The target is beta-hydroxyacyl-ACP dehydratase from a Phycisphaerales bacterium.

Target sequence: MPGSRPECSPKRSASGPDAGGGVADAAAGSRLLFDLGGVDRAAVLQPREQIEKWIPHRDQMMLLDRVVWMSHDQRQAVAMRRIRDDEWWVKGHFPGKPILPGVIMIETAAQLACWQWTFRQGAPSGVAFLRIEDTVFRNMVVPGEDFFVLCQEVKFTNRRFIADVQGVVGDRLIFSSRLTGMKTELPVAP

Starting minibinder sequence: MTEEERQQLLAALDEMKSKIEKGEEISLGLIWEIFVLLDKIGDEDAFDKAYSRYANLYHKYRRSRQ

Backbone model:
């Protein structure tokens, strides 16, 4: 268990290692939105080209490599992307020390939320993201890591969604947030 | 949603209607303001009613741009 961490904010809000009586951070499972024990992380529920039939993101802005899993009631979903060392942000964030920007973590989770919501609607739709709340970044992500995002429905309606999202790498909880999106009337590319 | 926010939403929708009547372009900023205010409606029935008003105006706008 790493007592010191190379995270971007190692001593932030958690008051370091002494807050839990000297115990290192618990495995991500105790703080996750839902249990990942039954999720095969190597699975492909939808590859990228199928995701693109449901959400309008393309090219460098299409961040999901695959949707990995969705619960039977479709209220929970997991997707992932490999963090590559040839991505556009790597040279500048930060030179000599590539660290995945937190805003790209949020965008990755937002695309899963959008996919989950539109997939349940049965038709592709554009989404305007209106609120990002309660965001906490706990650990850093570097090239070479597989970044998984979790999405838990809070409230999905025909015109709006509210979702809780998290990012994980292995057993590490990376970030948590709450997202609100709204259906747009703008055209979506097929 | 506060009363001030409700009045801001009504004003934004009225501005959208006015621009359509005058043949003016509707900015993405105005649309985003409407969306931000719509999101603050807690009552789902009230949200659906307000969203429908926006959607009807937007479709009218698109027709006027053909």
């Amino acid at each position: 268990m790493p007592g010191s961490r190379p995270e971007c904010s190692p001593k932030r809000s958690a008051s370091g290692p002494d807050a839990g009586g000297g115990v290192a951070d618990a495995a991500a499972g105790s703080r996750l939105l839902f249990d990942l024990g039954g999720v095969d992380r190597a699975a492909v529920l939808q590859p990228r080209e199928q995701i693109e039939k449901w959400i309008p993101h393309r090219d460098q802005m299409m961040l999901l490599d695959r949707v990995v899993w969705m619960s039977h009631d479709q209220r929970q979903a997991v997707a992932m992307r490999r963090i590559r060392d040839d991505e556009w942000w790597v040279k500048g964030h930060f030179p000599g020390k590539p660290i995945l920007p937190g805003v790209i973590m949020i965008e990755t989770a937002a695309q899963l939320a959008c996919w989950q919501w539109t997939f349940r609607q049965g038709a592709p739709s554009g989404v305007a993201f209106l609120r990002i709340e309660d965001t906490v970044f706990r650990n850093m992500v570097v090239p070479g890591e597989d970044f998984f995002v979790l999405c838990q429905e809070v409230k999905f309606t025909n015109r709006r969604f509210i979702a809780d999202v998290q990012g994980v790498v292995g057993d590490r909880l990376i970030f948590s947030s709450r997202l609100t999106g709204m259906k747009t009337e703008l055209p979506v590319a097929p | 949603m506060t009363e001030e926010e409700r009045q801001q939403l009504l004003a934004a929708l009225d501005e959208m209607k006015s621009k359509i009547e005058k043949g003016e372009e509707i900015s993405l900023g105005l649309i985003w303001e409407i969306f931000v205010l719509l999101d603050k409606i807690g009552d789902e029935d009230a949200f659906d009613k307000a969203y429908s008003r926006y959607a009807n105006l937007y479709h009218k706008y698109r027709r006027s741009r053909q």

All structures and binding outcomes described here come from computational prediction, and none has been measured.

The first design, G29->S/F35->L, is predicted to weaken binding. Both substitutions lie in helix 2 of the binder. In the starting design, G29 has no lasting contact with the target, while F35 rests on a largely nonpolar strand surface formed by target A128, L130 and M182, and reaches the adjoining T184. The variant cannot be placed reliably on the target, so its contacts are unknown and neither substitution can be singled out. The starting design remains the parent, the best design so far, on which the next is built.

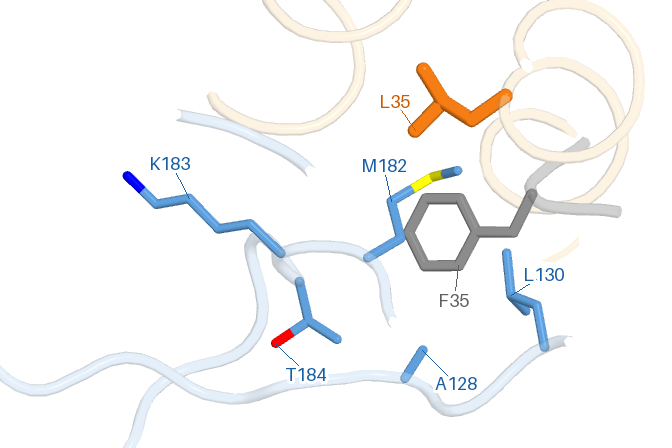
F35->L, with the variant overlaid on the parent's pose, showing the old side chain in gray, the new one in orange and target A128, L130, M182, K183 and T184 in blue. These views use one predicted model apiece and draw its polar contacts as dashes; some don't hold up in repeat predictions, and the text doesn't count them.

W32->Y/F47->E is expected to leave affinity about the same. In helix 2, the smaller tyrosine keeps tryptophan's contacts with target A128 and L130 but loses target F129. In helix 3, F47 lies against target R159, R160 and M182, whereas the glutamate touches only R160 and forms a salt bridge with it. Binder L38 also loses target M182. The new charge pair may offset the lost packing, and the parent is kept.

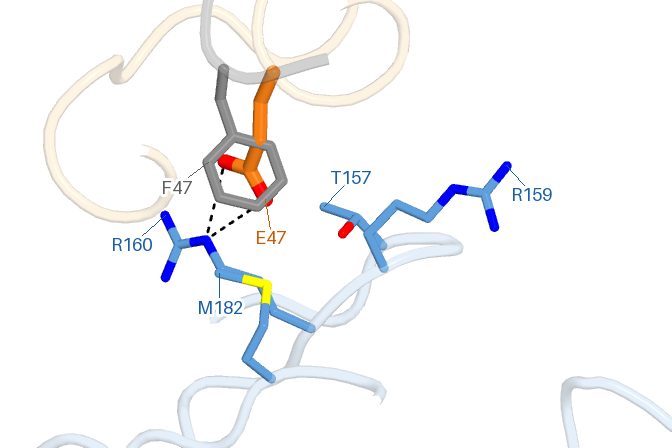
F47->E beside target T157, R159, R160 and M182.

G42->E/S52->D is predicted to strengthen binding greatly. In helix 3, S52 only grazes target R159, while the aspartate forms a salt bridge with it. In the loop before that helix, G42 has no stable contact, and the glutamate comes just within reach of target K155 and R160. Binder Y51 also gains packing against target E185. Both substitutions bring negative charge toward a basic patch, a plausible source of the gain, though their shares cannot be separated. This design becomes the parent.

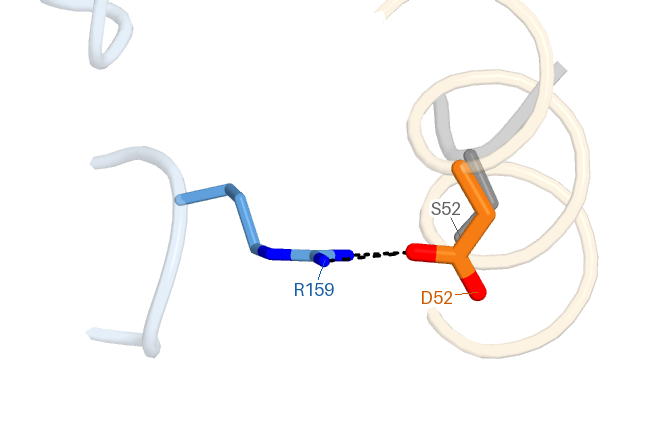
S52->D beside target R159.

A large loss of affinity is expected from W32->F/D48->Y. The binder's W32 covers target A128 and L130 in the parent, but phenylalanine reaches only A128. In helix 3, D48 forms a salt bridge with target R159, which tyrosine replaces with uncharged packing. Binder E44 also loses its hold on target T157, although binder D39 gains bonds to target R160. Reduced nonpolar coverage and the missing charge could each contribute, and both substitutions are dropped.

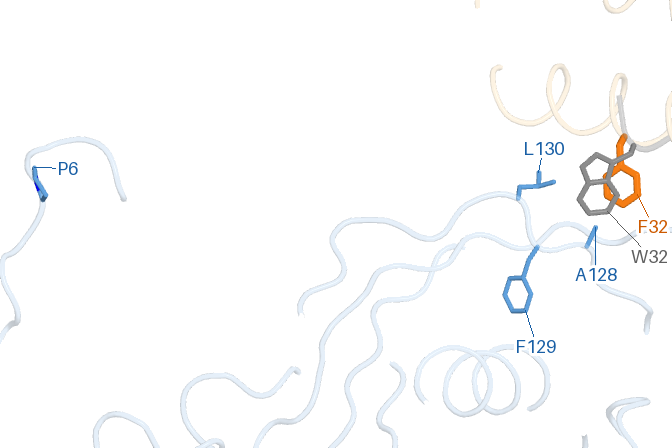
W32->F beside target P6, A128, F129 and L130.

A55->V is expected neither to help nor to hurt. This helix 3 alanine sits against target E185, which the bulkier valine only brushes. Binder Y51 and H59 lose their hydrogen bonds to that glutamate, while binder I31 picks up target L186. The contacts along this target loop seem able to rearrange at little cost. The parent keeps its alanine.

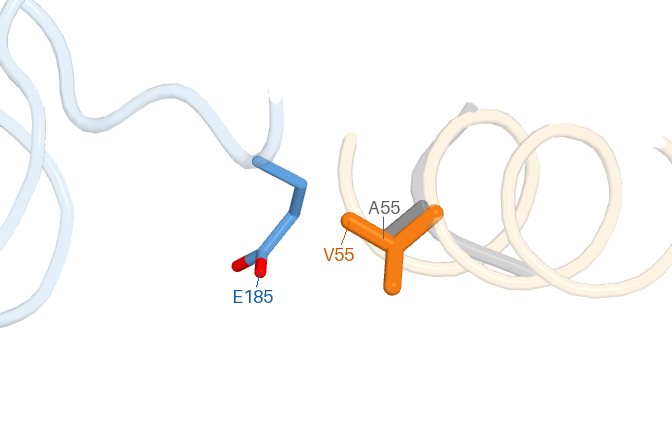
A55->V beside target E185.

D43->G is predicted to weaken binding sharply. D43 lies in the binder loop leading into helix 3 and makes only glancing contact with target R160, yet the glycine variant has no dependable bound structure. So slight a contact does not explain the result. Aspartate may stabilize the start of the helix or add to the loop's attraction to the basic patch, while glycine removes the charge and loosens the backbone. D43 stays.

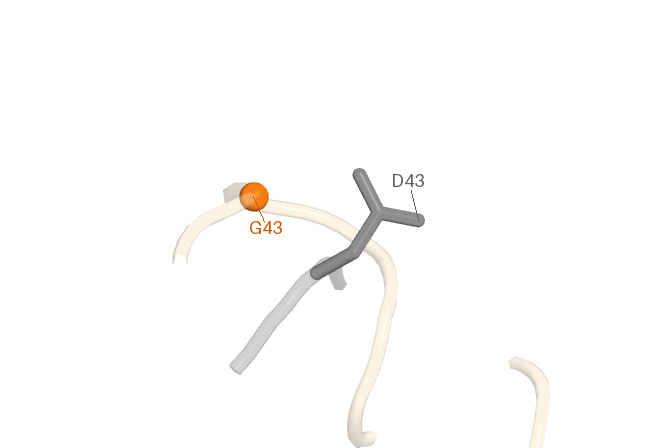
D43->G, with no target residue near enough to be drawn.

With Y54->V, affinity is expected to fall. The tyrosine extends from helix 3 to lie against target E185, and the short valine no longer holds any contact with the target. Binder Y51 and A55 also lose E185, a change that new bonds from binder D39 to target R160 evidently do not offset. A large side chain probably helps seat this part of the helix, and Y54 is retained.

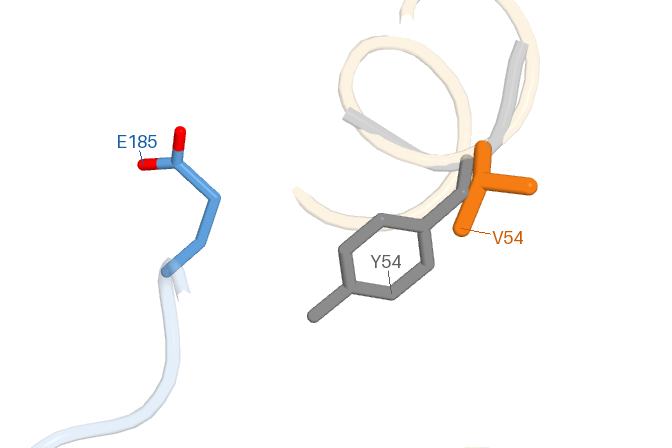
Y54->V beside target E185.

E44->D/F47->N is expected to hurt badly. Near the start of helix 3, E44 forms salt bridges with target K155 and R160 and both touches and hydrogen-bonds to target T157. Aspartate has the same charge but a shorter reach. Asparagine offers neither the ring that F47 lays against target R159, R160 and M182 nor the charge of the glutamate tolerated there earlier. No reliable complex emerges to test these explanations, and the parent stands.

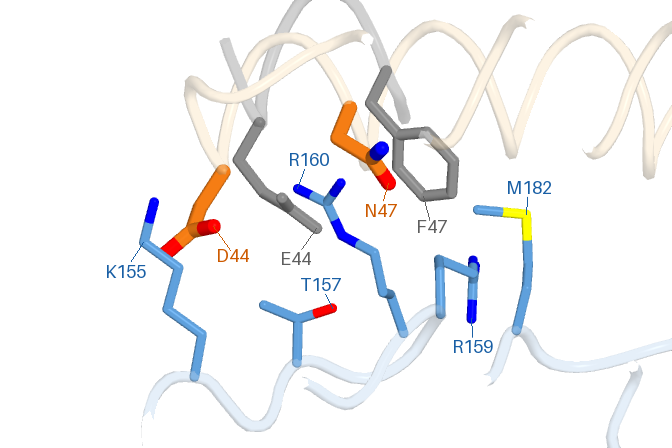
E44->D/F47->N among target K155, T157, R159, R160 and M182.

E44->D/Y51->R is likewise predicted to weaken binding severely. In the parent, the helix 3 ring of Y51 contacts target R159, M182 and E185, and the residue hydrogen-bonds to E185 and the backbone of target K183. Arginine would give up the ring and put positive charge near target R159, but the variant's position on the target is too uncertain to read contacts. The shortened E44 is common to this design and the last, making it a suspect, though it is never tested alone. Neither substitution is kept.

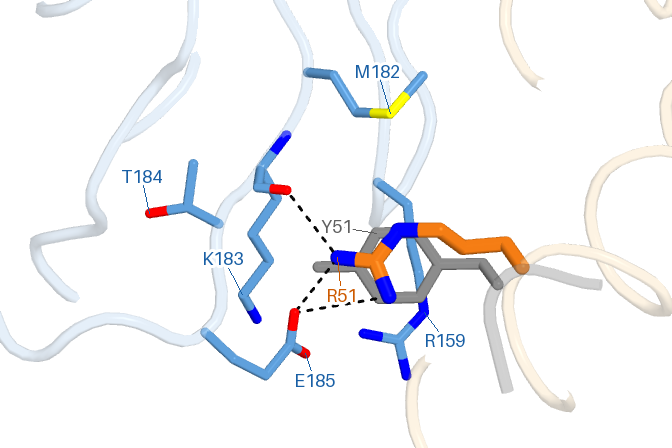
Y51->R among target R159, M182, K183, T184 and E185.

Little change in binding is predicted for H59->N. The histidine, late in helix 3, touches and hydrogen-bonds to target E185, while asparagine makes no persistent contact. Binder Y51 and A55 lose E185 as well. These contacts therefore look dispensable, which suggests that the cost of Y54->V comes mainly from losing the tyrosine itself. The parent is unchanged.

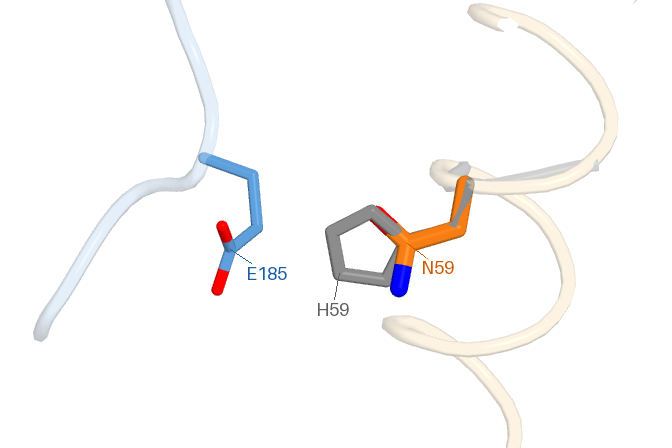
H59->N beside target E185.

F35->L/F47->Y is expected to reduce affinity substantially. The binder's leucine keeps target M182 and T184 but loses the phenylalanine's contacts with target A128 and L130. Tyrosine at 47 touches the same target residues as before, R159, R160 and M182, but must accommodate an added hydroxyl. Nearby, binder E44 loses target T157, and binder D39 gains target R160 and M182. This design alone cannot show which substitution is responsible, and it is set aside.

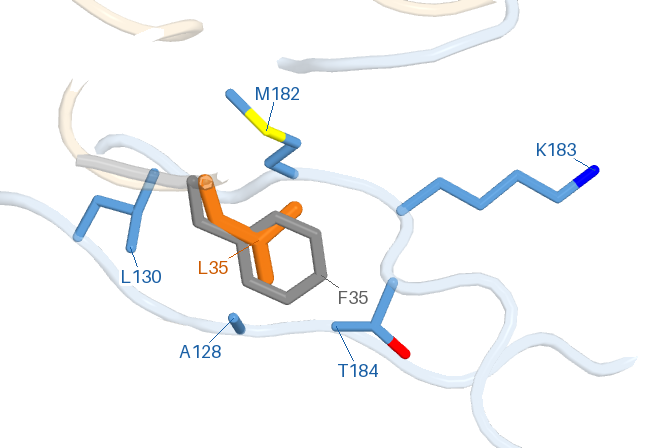
F35->L beside target A128, L130, M182, K183 and T184.

L28->I is predicted to make no real difference to binding. The helix 2 leucine touches target L186, and isoleucine, which branches closer to the backbone, lets go of it. Binder H59 loses its hydrogen bond to target E185, while binder D39 gains a backbone hydrogen bond with target R160. The L186 contact appears peripheral, and L28 remains.

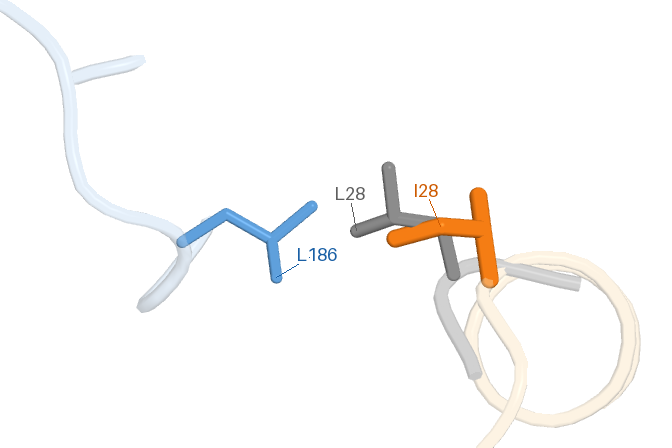
L28->I beside target L186.

Affinity is expected to hold steady with Q8->M/D52->S. Binder position 8, in helix 1, stays clear of the target with either side chain. Restoring serine at 52 exchanges the salt bridge to target R159 for a hydrogen bond. That salt bridge thus seems unnecessary in this parent, hinting that G42->E matters to the earlier gain despite its faint contacts. The parent carries on with Q8 and D52.

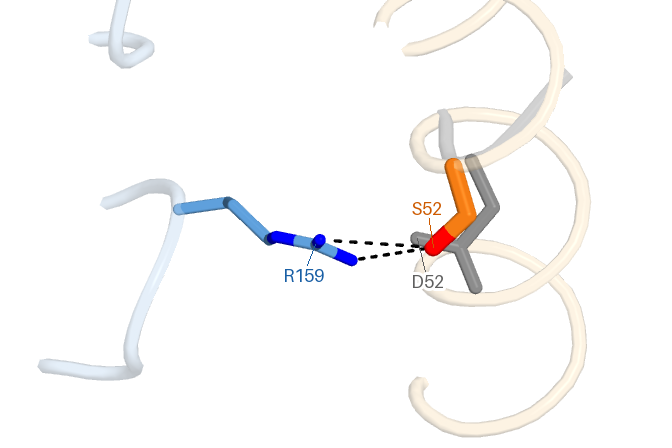
D52->S beside target R159.

D43->T/H59->F is expected to hurt. Threonine in the binder loop skims target R160 much as aspartate does, but carries no charge. Phenylalanine at 59 loses histidine's hydrogen bond and packing with target E185. Binder E44 also loses its hydrogen bond to target T157. Since H59->N gives up the E185 contacts without penalty and D43->G is costly, position 43 is the likelier cause, although the phenylalanine may contribute. Both are discarded.

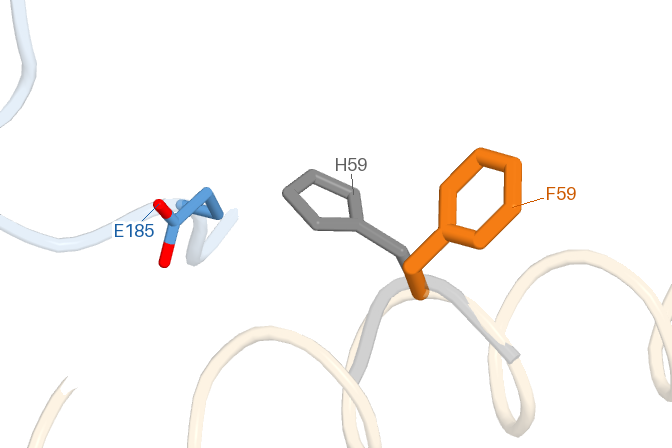
H59->F beside target E185.

For F47->Y/Y51->F, much weaker binding is predicted. The pair effectively moves a hydroxyl one turn along helix 3. Binder Y47 still contacts target R159, R160 and M182. Binder F51 lies against target R159, M182 and K183, but cannot form the tyrosine's hydrogen bonds to target E185 and the K183 backbone. Losing the backbone bond may matter, but F47->Y now appears in two strongly disfavored designs and could account for much of the loss. The parent is retained.

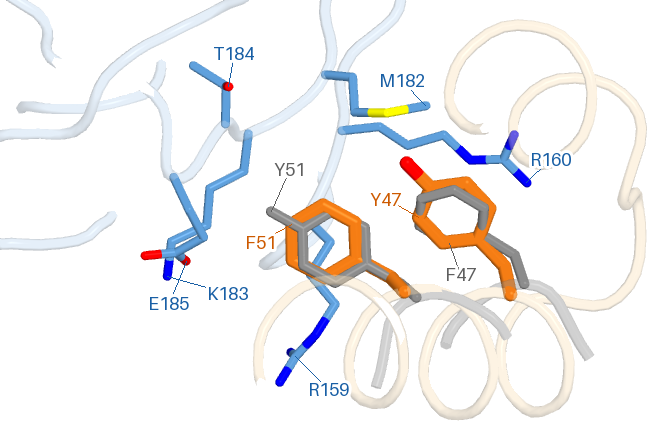
F47->Y/Y51->F among target R159, R160, M182, K183, T184 and E185.

On its own, F35->L is expected to enhance affinity. The leucine gives up target A128 but keeps target L130, M182 and T184, and binder Y54 gains contact with T184. A smaller aliphatic side chain may let the helices settle more closely onto this surface. The design differs from F35->L/F47->Y only at position 47, which points to the tyrosine as the liability there. It also casts suspicion on G29->S in the first design, although that one has a different parent. F35->L is carried forward.

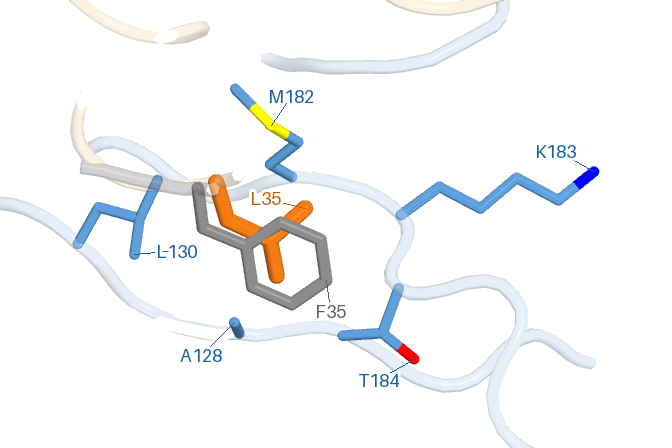
F35->L beside target A128, L130, M182, K183 and T184.

The best design overall combines F35->L, G42->E and S52->D. It has a confidently modelled interface and is predicted to bind far more strongly than the starting design.

Final sequence: MTEEERQQLLAALDEMKSKIEKGEEISLGLIWEILVLLDKIEDEDAFDKAYDRYANLYHKYRRSRQ

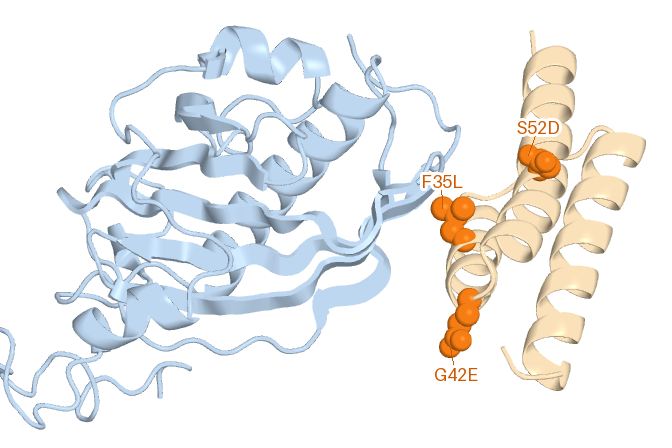
The whole final complex, with the target in pale blue, the binder in pale orange and the side chains that differ from the start as orange spheres.

Against this target, the predictions favor a nonpolar core bordered by acidic residues. Binder W32, L35, L38 and F47 cover the strand surface around target A128, L130 and M182. Leucine is preferred to phenylalanine at 35 in the improved background, and a large aromatic seems to suit 32. Phenylalanine serves well at 47, where glutamate is tolerated alongside W32->Y but tyrosine is best avoided.

The target's basic residues, R131, K155, R159 and R160, are met by binder D39, E44, D48 and D52, with E42 and D43 in the nearby loop. The predictions favor keeping this region acidic, especially aspartate at 43, with glycine there a clear liability. Shortening E44 or replacing D48 with an aromatic also looks risky, though both are seen only in paired substitutions. Serine appears acceptable at 52.

Along target K183 to E185, the predictions favor tyrosines at binder positions 51 and 54, which provide broad packing surfaces and hydrogen-bond to the target backbone. Shrinking Y54 is disfavored, as are both designs that replace Y51. Binder positions 28, 55 and 59 tolerate the modest changes tried singly and appear to contribute less to predicted binding.